Nanobody mutations at a helix-and-strand surface of a Roadblock/LAMTOR2 protein

The binder covers a surface where a helix lies beside a beta strand on the Roadblock/LAMTOR2 domain-containing protein of Thermofilum pendens. Aliphatic and aromatic side chains fill the middle of this patch, with polar and charged groups around them. All structures and binding outcomes here are computed predictions, with no measurement behind them.

Target sequence: MSKPLVEIEELTTESVTKLLLSLGAERVAVFSEDWKLLFAHPTEEEGDSLKSIGASLSIFLDESSPWLFLRREERTVVLVKVEGAFIVVEGDIKPSDADLVVLLGRLLVE

Starting nanobody, numbered sequentially along its chain: QVQLQESGGGLVQAGGSLRLSCAASGSVSSIELSGWYRQAPGKQREFVAISSDEWVKYAGSVKGRFTISRDNAKNTVYLQMNSLEPEDTAVYYCNVLIDDNAYWGQGTQVTVSA

At the start, binder L33, I50, N95, L97 and A102 gather around F60 on the target helix. Binder E54, W55 and K57 in CDR2 follow the target strand, while binder E32 and D100 form salt bridges with target R72. Every mutation is in the binder, and each mutant is compared with the baseline, meaning the best design so far.

The predicted affinity with S52D trails that of the baseline by a wide margin. This CDR2 serine has no stable contact with the target, yet the aspartate mutant cannot be placed reliably. The contacts do not explain the loss.

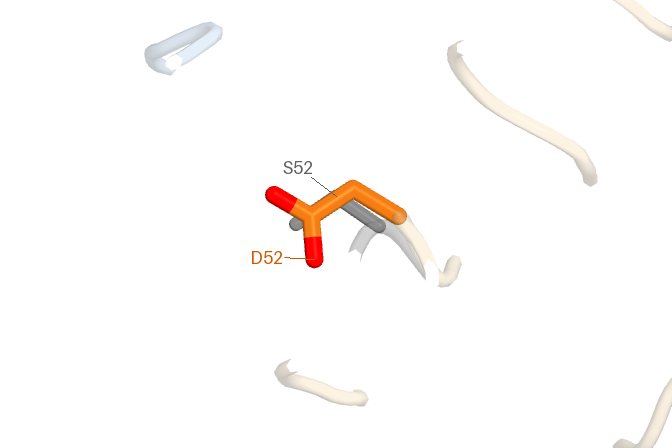
S52D overlaid on the baseline pose, with the old side chain gray and the new one orange; target residues, blue in close-ups, are too distant to appear here. Here and below, any dashes link polar atoms that lie close in one sampled model; the text counts only contacts that most of the models share.

L33Y seems unfavorable to predicted binding. The CDR1 leucine rests against target F60 and L70, whereas the tyrosine mutant adopts a different pose, with Y33 hydrogen bonding to target S15 and lying against S15 and L19. The larger, more polar ring probably fits poorly at the original site.

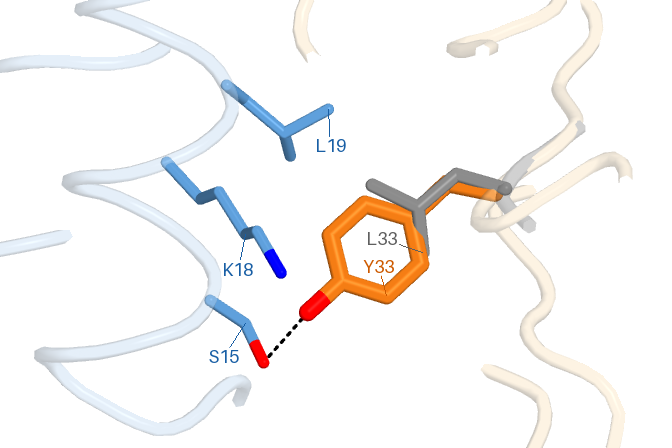
L33Y with the old binder overlaid on the mutant pose, beside target S15, K18 and L19.

For E32Q, the computed binding call is greatly weakened. The CDR1 glutamate lies against target L70 and pairs with R72, and glutamine leaves no dependable pose. Since the side chains are similar in size, the negative charge is probably what matters.

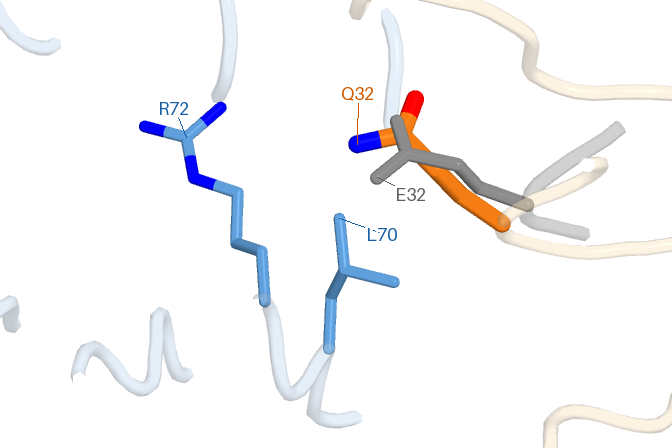
E32Q beside target L70 and R72.

The S34F mutant shows no real gain or loss in predicted binding and is not kept. This CDR1 serine has no consistent target contact, and phenylalanine only grazes target F60, apparently burying too little surface to help.

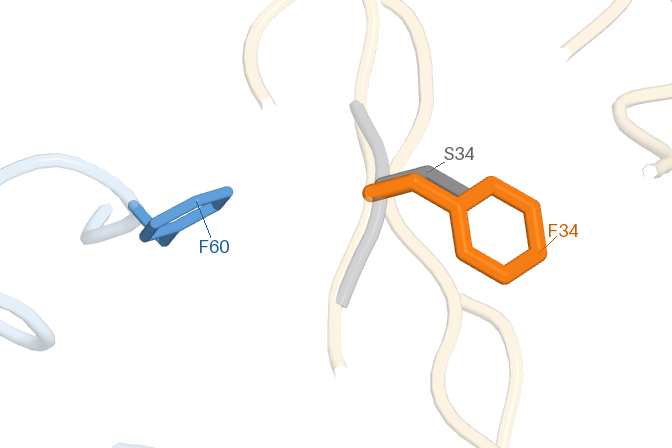
S34F beside target F60.

The complex bearing V96L is predicted to be much looser than the baseline. The CDR3 valine only brushes target F60, and with leucine the pose becomes uncertain. So marginal a contact explains little, though valine may support the base of the loop.

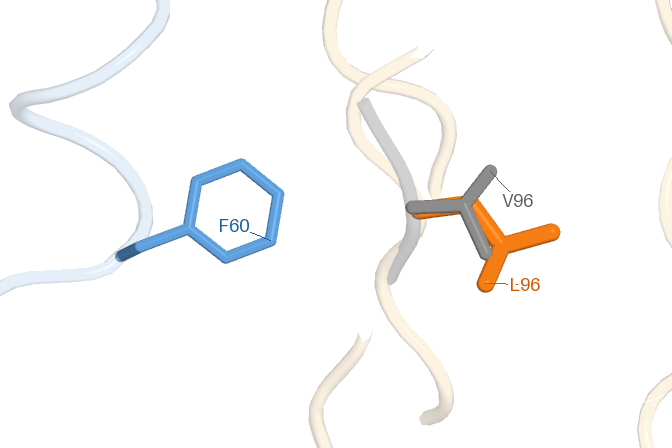
V96L overlaid on the baseline pose, with target F60.

The modelled affinity with W55F falls below the baseline's. Tryptophan lies against target L68 and F69 and hydrogen bonds to the F69 backbone, while phenylalanine scarcely reaches F69. Binder A102 also trades target I59 for S56. The smaller ring and the missing hydrogen bond could both contribute.

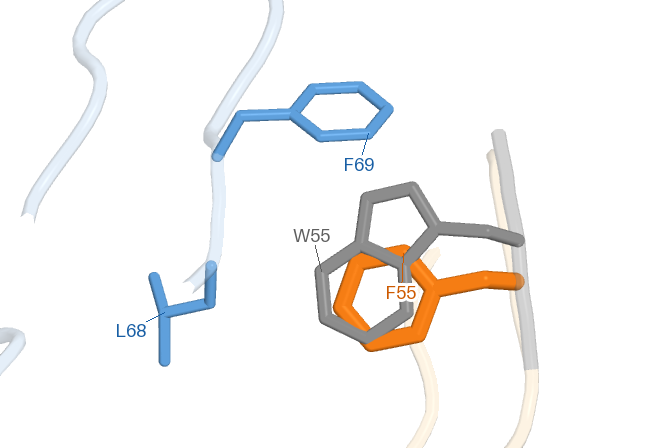
W55F beside target L68 and F69.

W55L also appears unfavorable to computed binding. Leucine keeps contact with target L68 and F69 and adds W67, but the backbone hydrogen bond is gone, and binder L33 loses target L70. Both replacements suggest that nonpolar contact alone cannot match tryptophan's broad ring and hydrogen bonding.

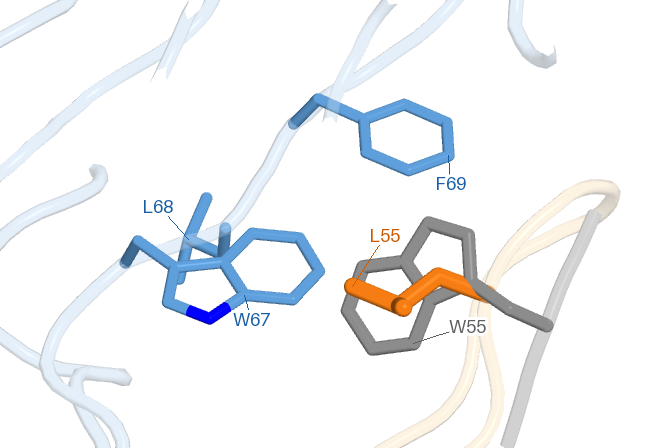
W55L beside target W67, L68 and F69.

For D100Q, the predicted call is far weaker binding. The CDR3 aspartate touches target I53, hydrogen bonds through its backbone to S56 and pairs with R72. Glutamine yields no trustworthy pose. Lost charge is a plausible cause, although the extra length may matter too.

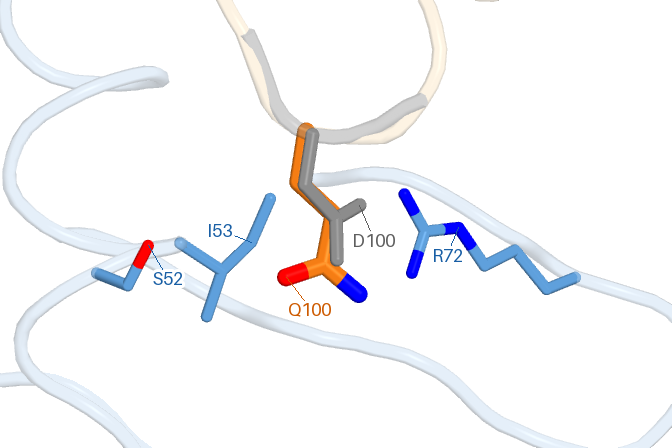
D100Q overlaid on the baseline pose, with target S52, I53 and R72.

The V96M mutant is dropped, as it is predicted to bind worse. Methionine, like valine, only skims target F60, so the contacts offer no explanation. Taken with V96L, this hints that the nanobody prefers a compact, beta-branched residue here.

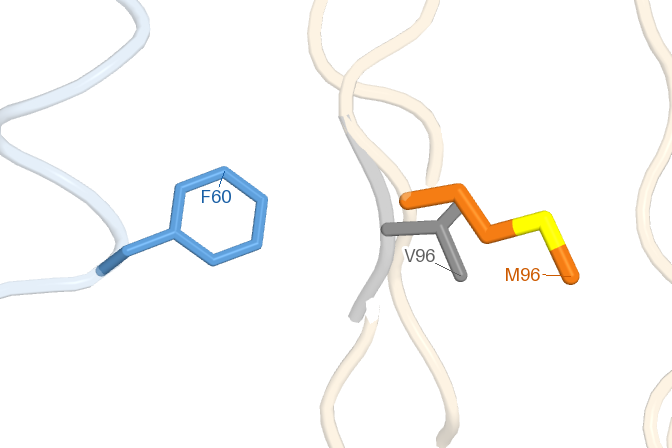
V96M beside target F60.

With L97M, the modelled complex is likely looser than the baseline. The CDR3 leucine sits against target F60. Methionine keeps that contact and reaches target I53, S56, L57 and L70, while binder E32 gains packing against target R72. Wider contact need not mean a better fit, and ordering the flexible methionine may cost more than it returns.

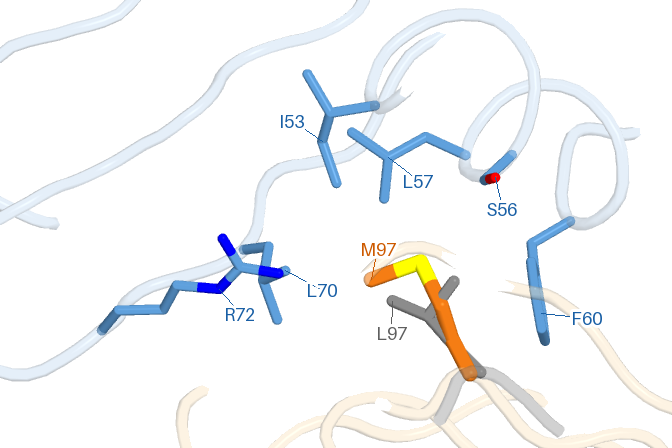
L97M among target I53, S56, L57, F60, L70 and R72.

The expected affinity with L33V lags far behind the baseline's. Leucine spans target F60 and L70, but valine gives no reliable placement. It may be too short to fill a space for which tyrosine seems too large.

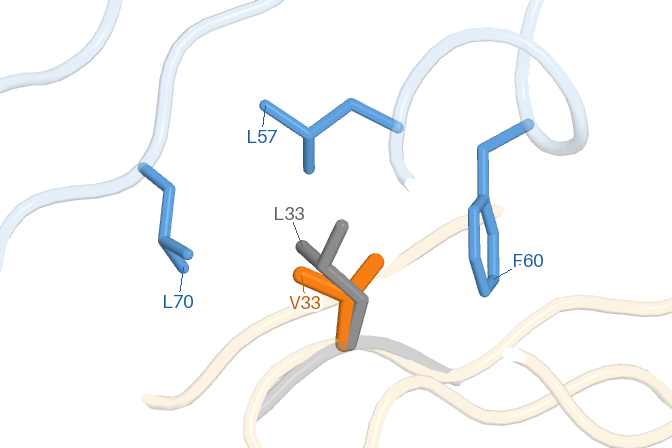
L33V overlaid on the baseline pose, with target L57, F60 and L70.

K57R seems favorable to predicted binding and enters the baseline. Lysine hydrogen bonds to target S65 and the backbone of W67. Arginine keeps the W67 bond and rests against S65. Its flat guanidinium group, rich in hydrogen bond donors, may better suit the exposed backbone where the target loop meets the strand.

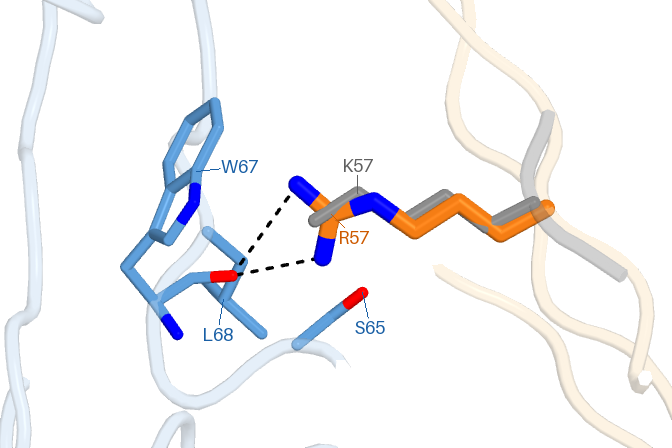
K57R beside target S65, W67 and L68.

For E54G, the computed call is much weaker binding than the new baseline. Glutamate lies along target F69 and R71, whereas glycine holds no lasting contact, and binder L33 loses target L70. Removing the side chain probably costs packing and may also make CDR2 more flexible.

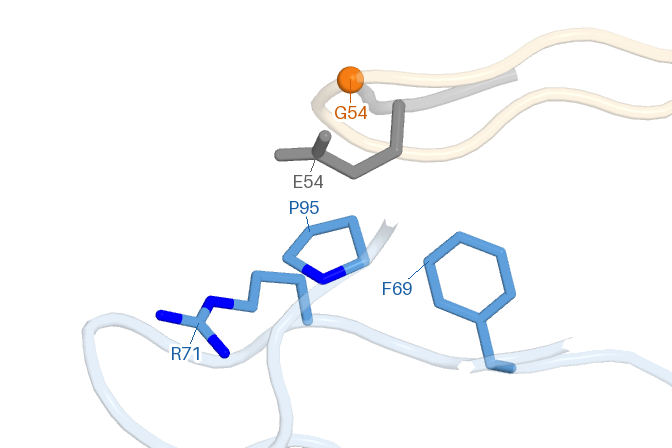
E54G beside target F69, R71 and P95.

The I50A mutant is a keeper, predicted to bind better, and the mutation joins K57R in the baseline. The CDR2 isoleucine presses against target F60, which alanine hardly reaches. In the binder framework, Y37 gains packing and a hydrogen bond to the backbone at target I59, and F47 gains target L61. Binder R57 and A102 lose their packing against target S65 and F60, respectively. The smaller residue may let the framework settle closer to the end of the helix.

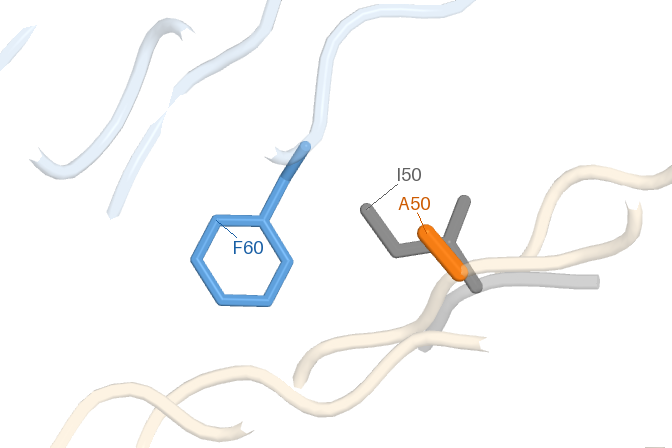
I50A beside target F60.

The complex carrying G35W is expected to be far looser than the baseline. This CDR1 glycine makes only glancing contact with target F60, and tryptophan leaves the pose unresolved. There is probably no room for so large a ring.

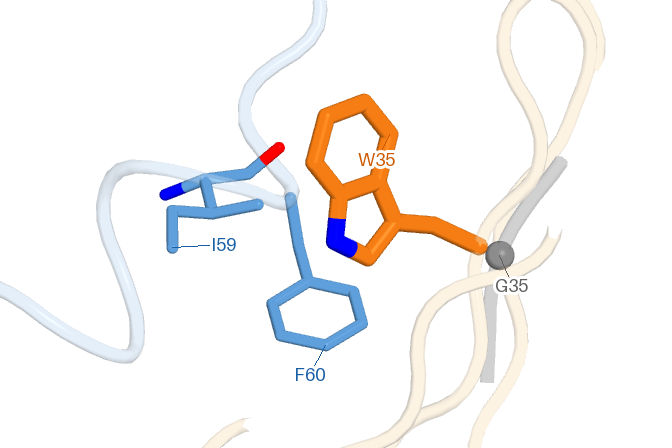
G35W overlaid on the baseline pose, with target I59 and F60.

The predicted affinity with L97V trails the baseline's. Leucine now contacts target I53 and F60, while valine contacts S56 and F60. Binder R57 regains packing against target S65, and the binder A102 backbone bonds to target S56. However, binder L33, Y37 and F47 lose packing against target L70, I59 and L61, respectively. With methionine also worse, leucine's particular shape seems to matter.

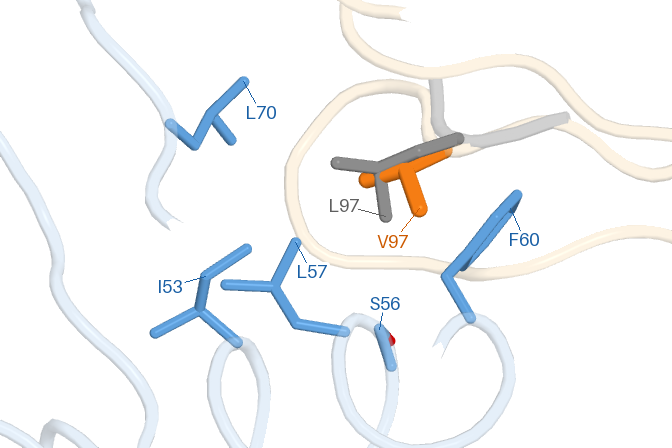
L97V among target I53, S56, L57, F60 and L70.

L33Y, placed in the current baseline, appears strongly unfavorable to modelled binding. Leucine still bridges target F60 and L70, and this time tyrosine produces no credible pose. The CDR2 mutations apparently have not made room for it.

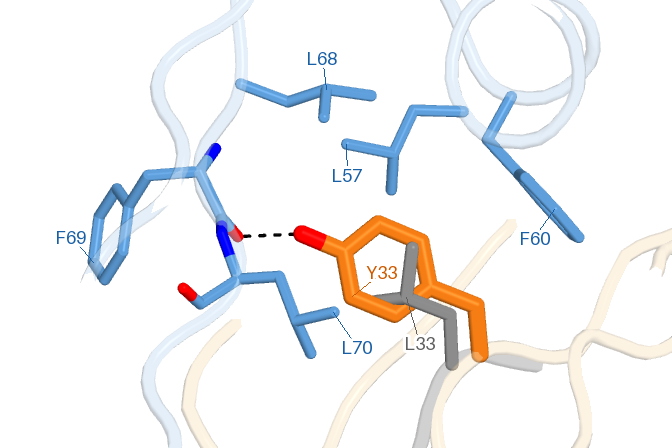
L33Y among target L57, F60, L68, F69 and L70.

The best design is I50A/K57R, which has a confidently modelled interface and is predicted to bind far better than the start.

Final sequence: QVQLQESGGGLVQAGGSLRLSCAASGSVSSIELSGWYRQAPGKQREFVAASSDEWVRYAGSVKGRFTISRDNAKNTVYLQMNSLEPEDTAVYYCNVLIDDNAYWGQGTQVTVSA

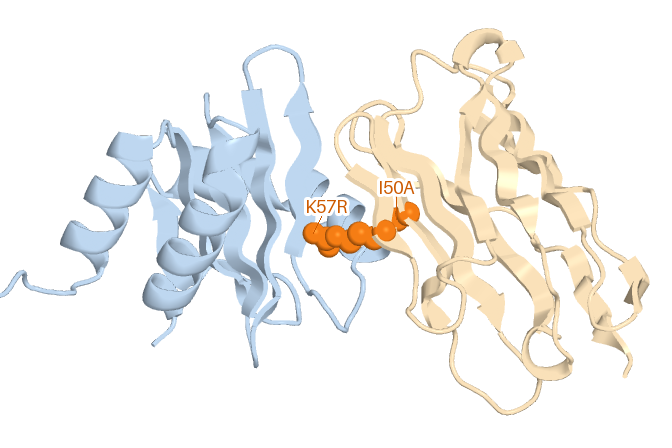
The whole final complex, with the target pale blue, the binder pale orange and the I50A/K57R side chains as orange spheres.

The predictions favor a binder that fits closely around target F60, with leucine at binder 33 reaching target L70 and leucine at binder 97 reaching target I53. They favor a small alanine at binder 50, with framework Y37, F47 and W104 covering target I59, L61 and D62. Target R72 calls for acidic partners at binder 32 and 100. Along the target strand, the preferred binder residues are glutamate at 54 for packing, tryptophan at 55 for packing and a backbone hydrogen bond, and arginine at 57, which in the final model bonds to the backbones of target S65 and W67.

On the binder, the predictions argue against neutralizing E32 or D100, reshaping either leucine, trimming E54 or W55, placing aspartate at 52, and adding bulk at 35 or 96, even though those last positions hardly meet the target.